Client: What is the target, and where does the binder sit?

Consultant: It is a bacterial methylase-associated X1 domain-containing protein, or possibly one domain of it. The site combines a helix near the C-terminus with neighbouring loops and strands. Structures and outcomes here all come from computation, with nothing measured by experiment.

Client: The target sequence is: MFLSALDGFVASHSDVTLKPLEVDLVGQLPPKLRVYLYNATYPPGGRGMGEHKIQLIVPGQARNERGNFNSSGGRIPLLVGYRPDIKVFVLWDAEMYPDFAYSRNVQVLPETIYEAFAQGLGRQIRRLGSGQAEVVIAAEARQLSDAILERQKETLKRLFGAQG

The starting minibinder, 81 residues long, is: QLSREEIKKAIKEIIKEAKKSKDPEEIAEAIVAGLKEKFPEIKFSDKRLSRMKNQLKRYIGNISKDELFESLYDFIESVMQ

Predicted complex (target, then binder):
């Protein structure tokens, strides 16, 4: 679904059965991405609970090992959740998740997902345990290219901004 | 005291000069040097500039000229407020 949502922008990609997915893009998008794609899940009994989440596990990570997103090779890591029934993607700031425990939860409010479903794009600010603010972006599938640009803009703003 | 137009002009000049190189390290160095030269009223810490340079090296091949401009403009405007 990720690659098909970017149809017309994909120049090449790695084996789609492997995580992470390495993607070369065109059309003014970031040209070299490393995509970590997860299914976003809604908790059981979930009306009023307020959260969807992904669980961070990278290939080869044992239960007692810390994981990291690979930023080598000139590729920018992209942390992506997907809710397939409404075709909404969620983009977190991968740079804010170093050295994570096996199956670390990363969350987004359902309001943000439903904003993307209704309006094409949704946006949320999360406060992390460090006190830093993370911008989380959600997008319906046809807006994924715009969401990737917005994701990069927000990550650059944080990396260059006063929050350093 | 700098107007928005003066800030925009300075940043455009910094990017234009830095992009004469194709080496990410040289581009990052030139941007940081340009910021110090064009905005002497801002007291940039060496630690912050070093961090910015390292992030520019990582991202410069993945960002457009317009994205770079917006990021630098937003940074300068926020620091001057």

What do S64T and S71G do together?

Consultant: The modelled interface improves, and both carry forward. Binder position 64, in a loop, makes no steady contact either way. In helix 4, Ser71 packs against target Phe160, which glycine only grazes. Binder Arg48 and Arg51 gain hydrogen bonds to the target backbone, although Tyr59 loses some packing. Removing the side chain may let the helices settle differently, but neither mutation is isolated.

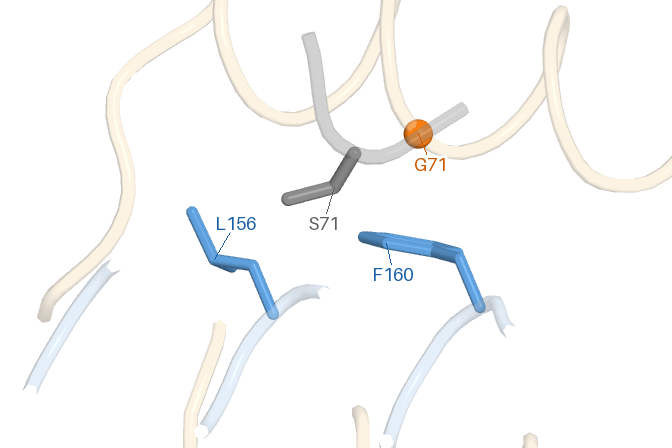
S71G near target Leu156 and Phe160, with the old side chain gray, the new one orange and target residues blue. Here and below, any dashes link polar atoms that lie close in one sampled model; a bond that most other predictions lack is treated as absent in the text.

Client: What about adding K12R, K22P, Q55L and S78A?

Consultant: This mutant is predicted to bind more tightly and becomes the best design so far. Binder positions 12 and 22 make no steady contact. In helix 3, Gln55 packs against target Leu159, while leucine reaches Phe160 too, plausibly a better match for that hydrophobic pair. Binder Ala78 rests on target Gly161, Tyr59 regains its packing, and Arg48 loses its hydrogen bonds. The credit belongs to the group.

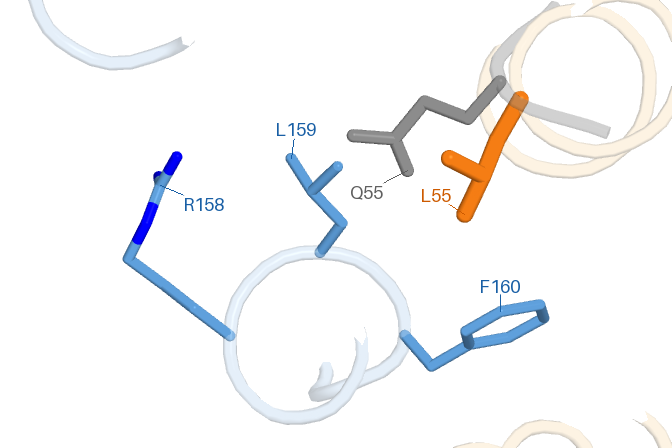
Q55L beside target Arg158, Leu159 and Phe160.

Client: And E41G?

Consultant: The modelled interface is essentially unchanged, so Glu41 stays. Neither side chain at this binder loop position steadily touches the target.

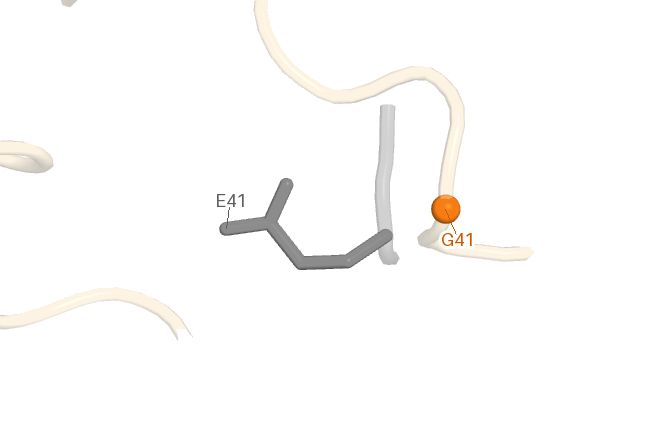
E41G, with no target residue close enough to draw.

Client: How does L72Q fare?

Consultant: It is predicted to bind far more weakly, with no reliable pose. Binder Leu72, in helix 4, only brushes target Phe160, so direct contact explains little. Leucine may instead support the binder's own hydrophobic packing, which polar glutamine would disturb.

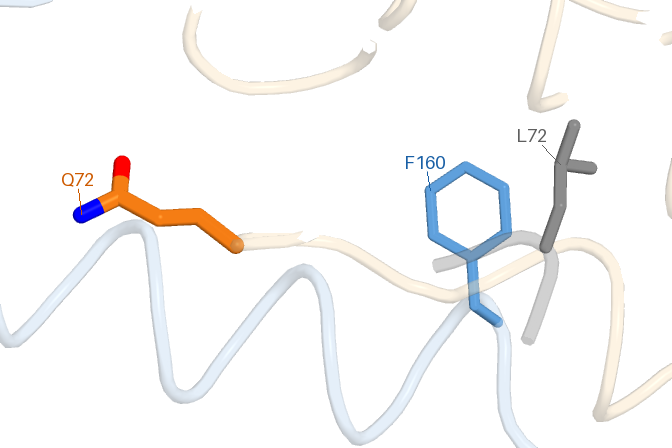
L72Q laid onto the earlier design's pose, near target Phe160.

Client: What happens with R58L and L72V?

Consultant: The modelled interface deteriorates sharply. Binder Arg58, in helix 3, forms a salt bridge with target Glu95; leucine gives that up and packs against target Ile76. The shorter Val72 loses the light touch on Phe160. Either could matter, and both are dropped.

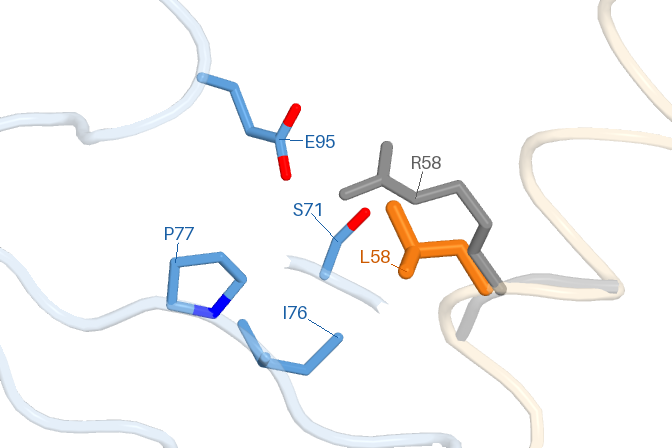
R58L among target Ser71, Ile76, Pro77 and Glu95.

Client: What does R48E do?

Consultant: Predicted binding tightens, and Glu48 joins the best design so far. Neither residue at this helix 3 position has a steady target contact, but binder Arg51 gains a hydrogen bond to the backbone of target Leu159. The charge reversal might help position Arg51, though that is an inference.

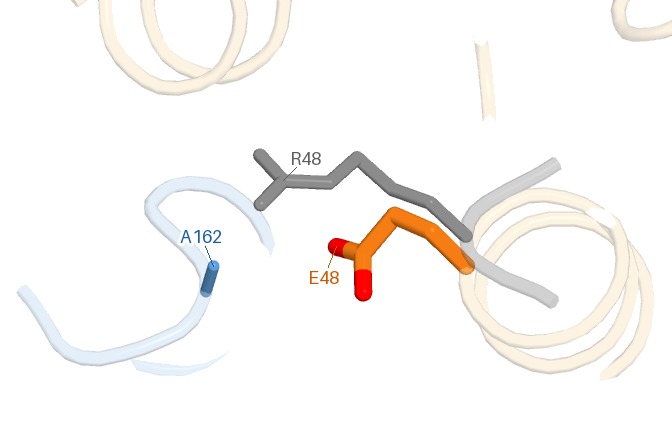
R48E near target Ala162.

Client: And E48H with N62M?

Consultant: Binding is expected to be much weaker, and the mutant cannot be placed with confidence. Binder Glu48 has no direct contact to lose. Asn62, at the end of helix 3, hydrogen-bonds to the backbone of target Lys32 and Gly74, and its own backbone bonds to Gln152. Methionine lacks the side-chain amide, a plausible cause, though His48 may contribute.

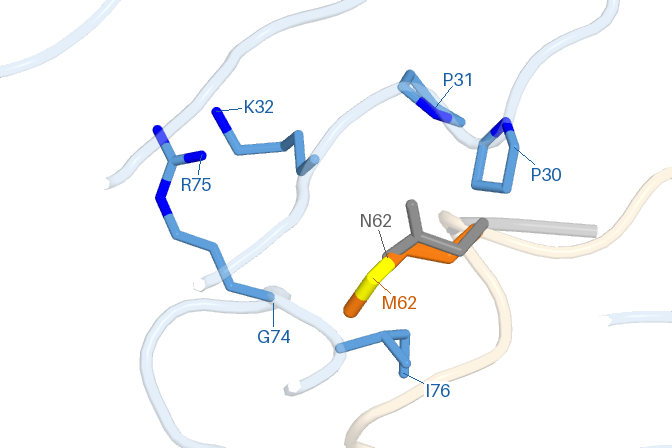
N62M laid onto the earlier design's pose, by target Pro30, Pro31, Lys32, Gly74, Arg75 and Ile76.

Client: How about R51H and I76V?

Consultant: Predicted binding stays about level, and neither is kept. Binder His51 preserves arginine's hydrogen bond to the Leu159 backbone, and binder position 76 makes no steady contact either way. Ala78 loses its packing on target Gly161 at no evident cost.

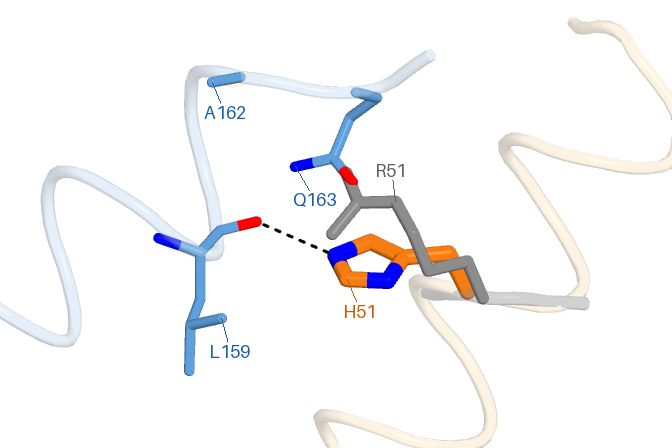
R51H beside target Leu159, Ala162 and Gln163.

Client: What if N62M comes with E67L?

Consultant: The modelled interface deteriorates greatly, and the pose shifts. Binder Met62 packs against target Pro30 and Gln152 but makes none of asparagine's hydrogen bonds. In helix 4, Leu67 trades glutamate's bond to Gln152 for packing on Phe160. Extra hydrophobic contact apparently cannot replace the polar links that hold the binder in place.

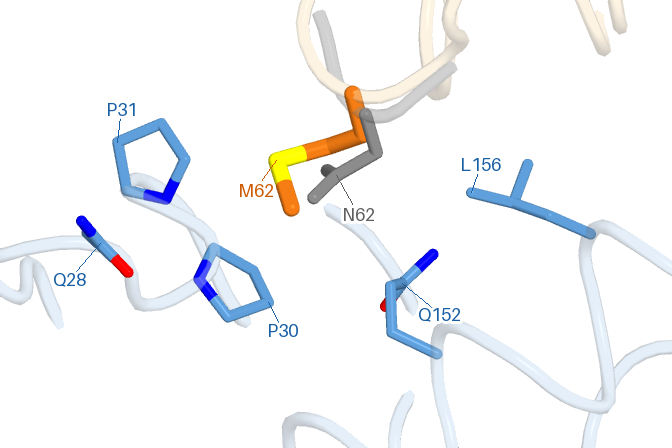
N62M with the old binder laid onto the new pose, near target Gln28, Pro30, Pro31, Gln152 and Leu156.

Client: And E41G on the best design so far, now that it carries Glu48?

Consultant: Again the modelled interface holds steady. The loop position still has no lasting target contact, and glutamate stays.

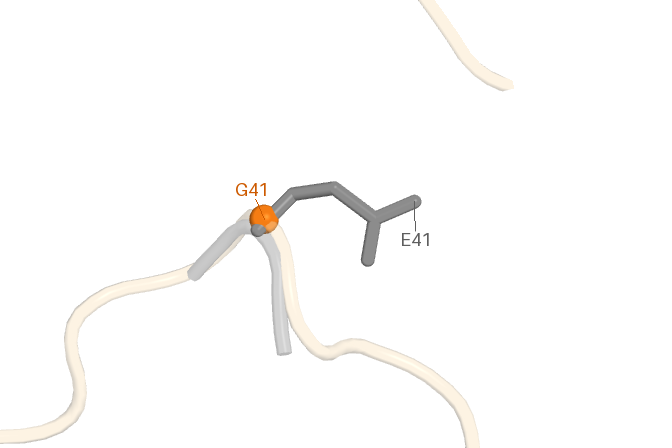
E41G, with no target residue within drawing range.

Client: What comes of G61N, I63L, E67Q and L68I?

Consultant: Together they are predicted to bind far more weakly. Binder Asn61 skims target Pro31, as glycine does, and Leu63 adds Phe160 to isoleucine's contact with Leu156. However, Gln67 loses the hydrogen bond to target Gln152, and Ile68 no longer grazes Phe160. The unchanged Asn62 also loses its bond to Gln152, suggesting a disturbed junction between helices 3 and 4, with no single mutation to blame.

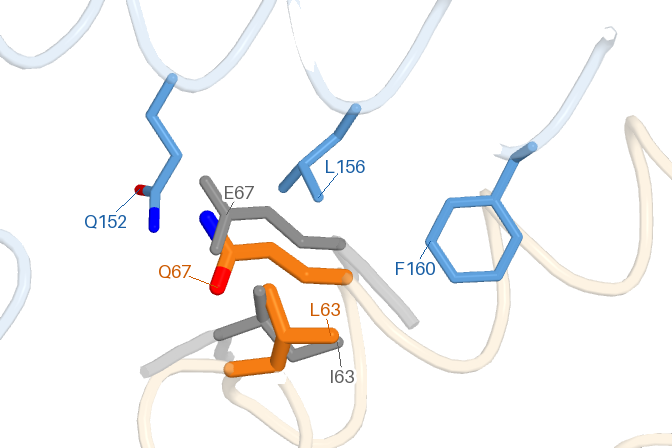
I63L and E67Q near target Gln152, Leu156 and Phe160.

Client: What about S45T and M52N?

Consultant: Predicted binding falls steeply, and no trustworthy pose emerges. Binder Ser45 lies in a loop without steady contact, whereas Met52, in helix 3, packs against target Phe160. A short, polar asparagine probably suits that aromatic surface poorly, though the mutations are not separated.

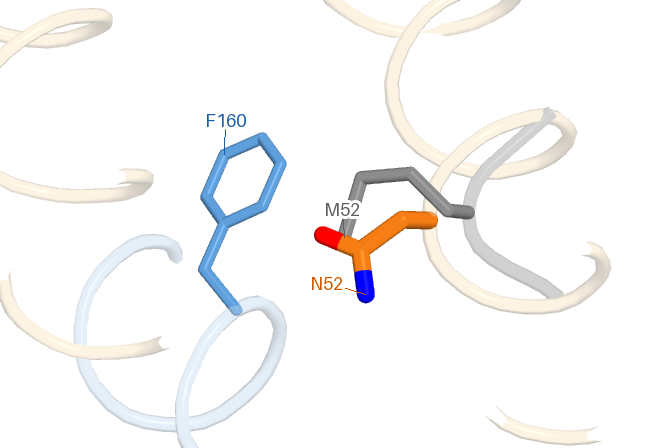
M52N beside target Phe160.

Client: How do Y59F and L68A fare?

Consultant: The modelled interface improves, and both carry forward. In helix 3, binder Phe59 loses tyrosine's hydrogen bond to target Glu95 but keeps its packing on Ile76, Glu95, Leu156 and Leu159, so the ring seems to matter more than the hydroxyl. In helix 4, Leu68 grazes Phe160, while alanine packs against target Gln152. Binder Thr64 now bonds to the backbone of target Gln28, and Arg51 packs on Gln163, although Glu67 and Met52 lose contacts. The smaller residue may let the loop approach.

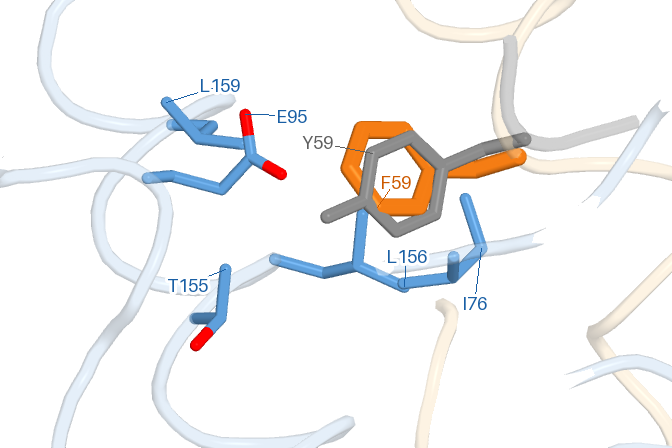
Y59F among target Ile76, Glu95, Thr155, Leu156 and Leu159.

Client: And N62D with E67R?

Consultant: The pair is expected to bind much more weakly, and its pose is uncertain. Binder Glu67 now only brushes target Lys153, though arginine would bring like charges together. Aspartate at 62 resembles asparagine in shape but cannot donate side-chain hydrogen bonds to backbone carbonyls. That is a likely cost, without being isolated.

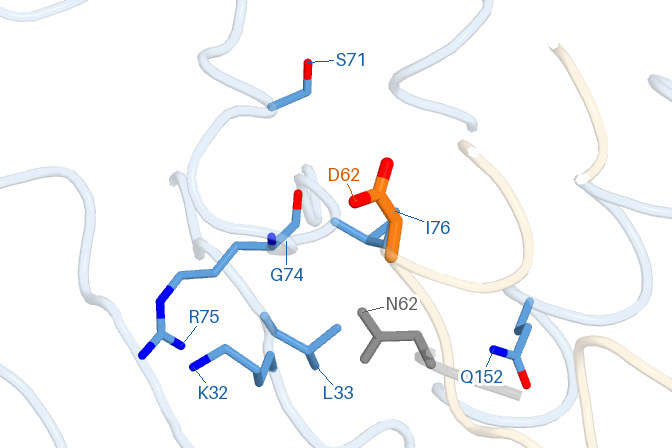
N62D laid onto the earlier design's pose, by target Lys32, Leu33, Ser71, Gly74, Arg75, Ile76 and Gln152.

Client: What does A68M do alone?

Consultant: The modelled interface deteriorates markedly. Binder Ala68 packs against target Gln152, while methionine finds no steady partner. Thr64 loses target Gln28, and the older Met52 and Glu67 contacts return. As with leucine, bulk here appears to favor an arrangement that keeps the loop from Gln28.

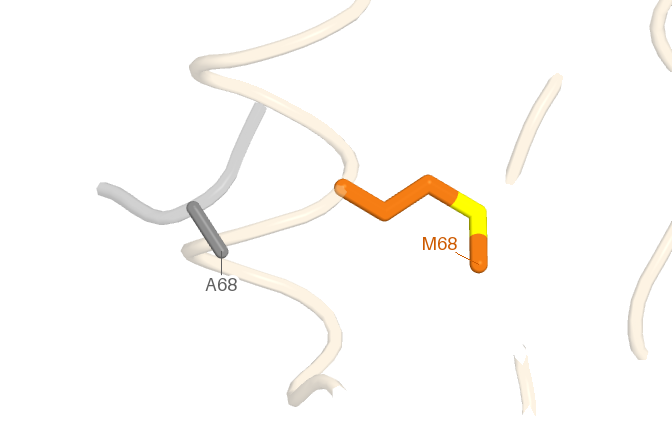
A68M with the old binder laid onto the new pose and no target residue close enough to draw.

Client: What about M52T and K65L?

Consultant: This mutant is predicted to bind far more weakly. Binder Thr52 packs against target Phe160, which methionine now only grazes. In the loop, however, Lys65 hydrogen-bonds to target Gln28 and packs on Leu149; leucine does neither, and Thr64's bond disappears too. Losing that attachment may explain the drop, though Thr52 cannot be cleared.

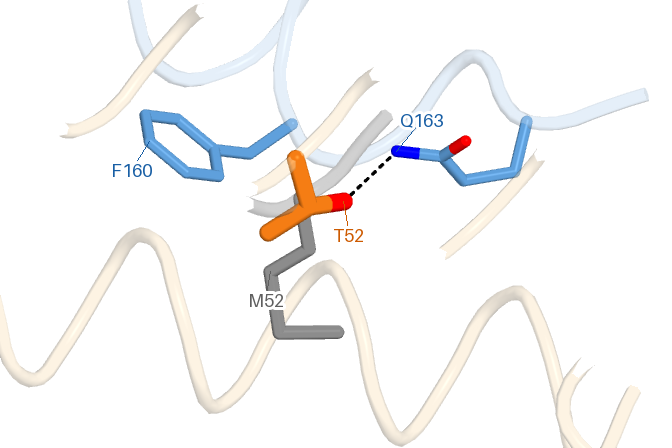
M52T near target Phe160 and Gln163.

Client: Which design comes out best overall?

Consultant: The one carrying K12R, K22P, R48E, Q55L, Y59F, S64T, L68A, S71G and S78A. It is predicted to bind far more tightly than the start, with a confidently modelled interface.

Its sequence is: QLSREEIKKAIREIIKEAKKSPDPEEIAEAIVAGLKEKFPEIKFSDKELSRMKNLLKRFIGNITKDEAFEGLYDFIEAVMQ

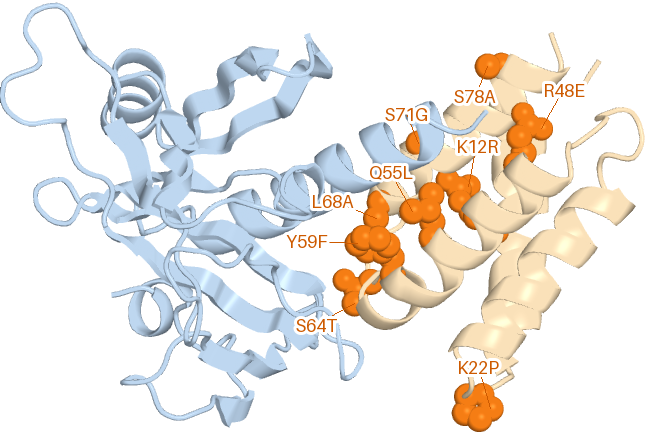
The final complex, with the target pale blue, the binder pale orange and side chains that differ from the start as orange spheres.

Client: So what does this target want from a binder?

Consultant: The predictions favor hydrophobic cover for target Leu156, Leu159 and Phe160, supplied by binder Leu55, Leu56, Ile63, Leu72 and an aromatic ring at 59. Around it they favor precise polar partners: Asn62 for the backbone of target Lys32 and Gly74, Arg58 for Glu95, Thr64 and Lys65 for Gln28, and a donor at 51 for the Leu159 backbone. They also prefer a small residue at 68 and glutamate over arginine at 48.

They argue against bulk at 68 and polar glutamine at 72. Replacing Met52, Arg58, Asn62 or Lys65 also looks risky, although each of those changes comes paired with another mutation.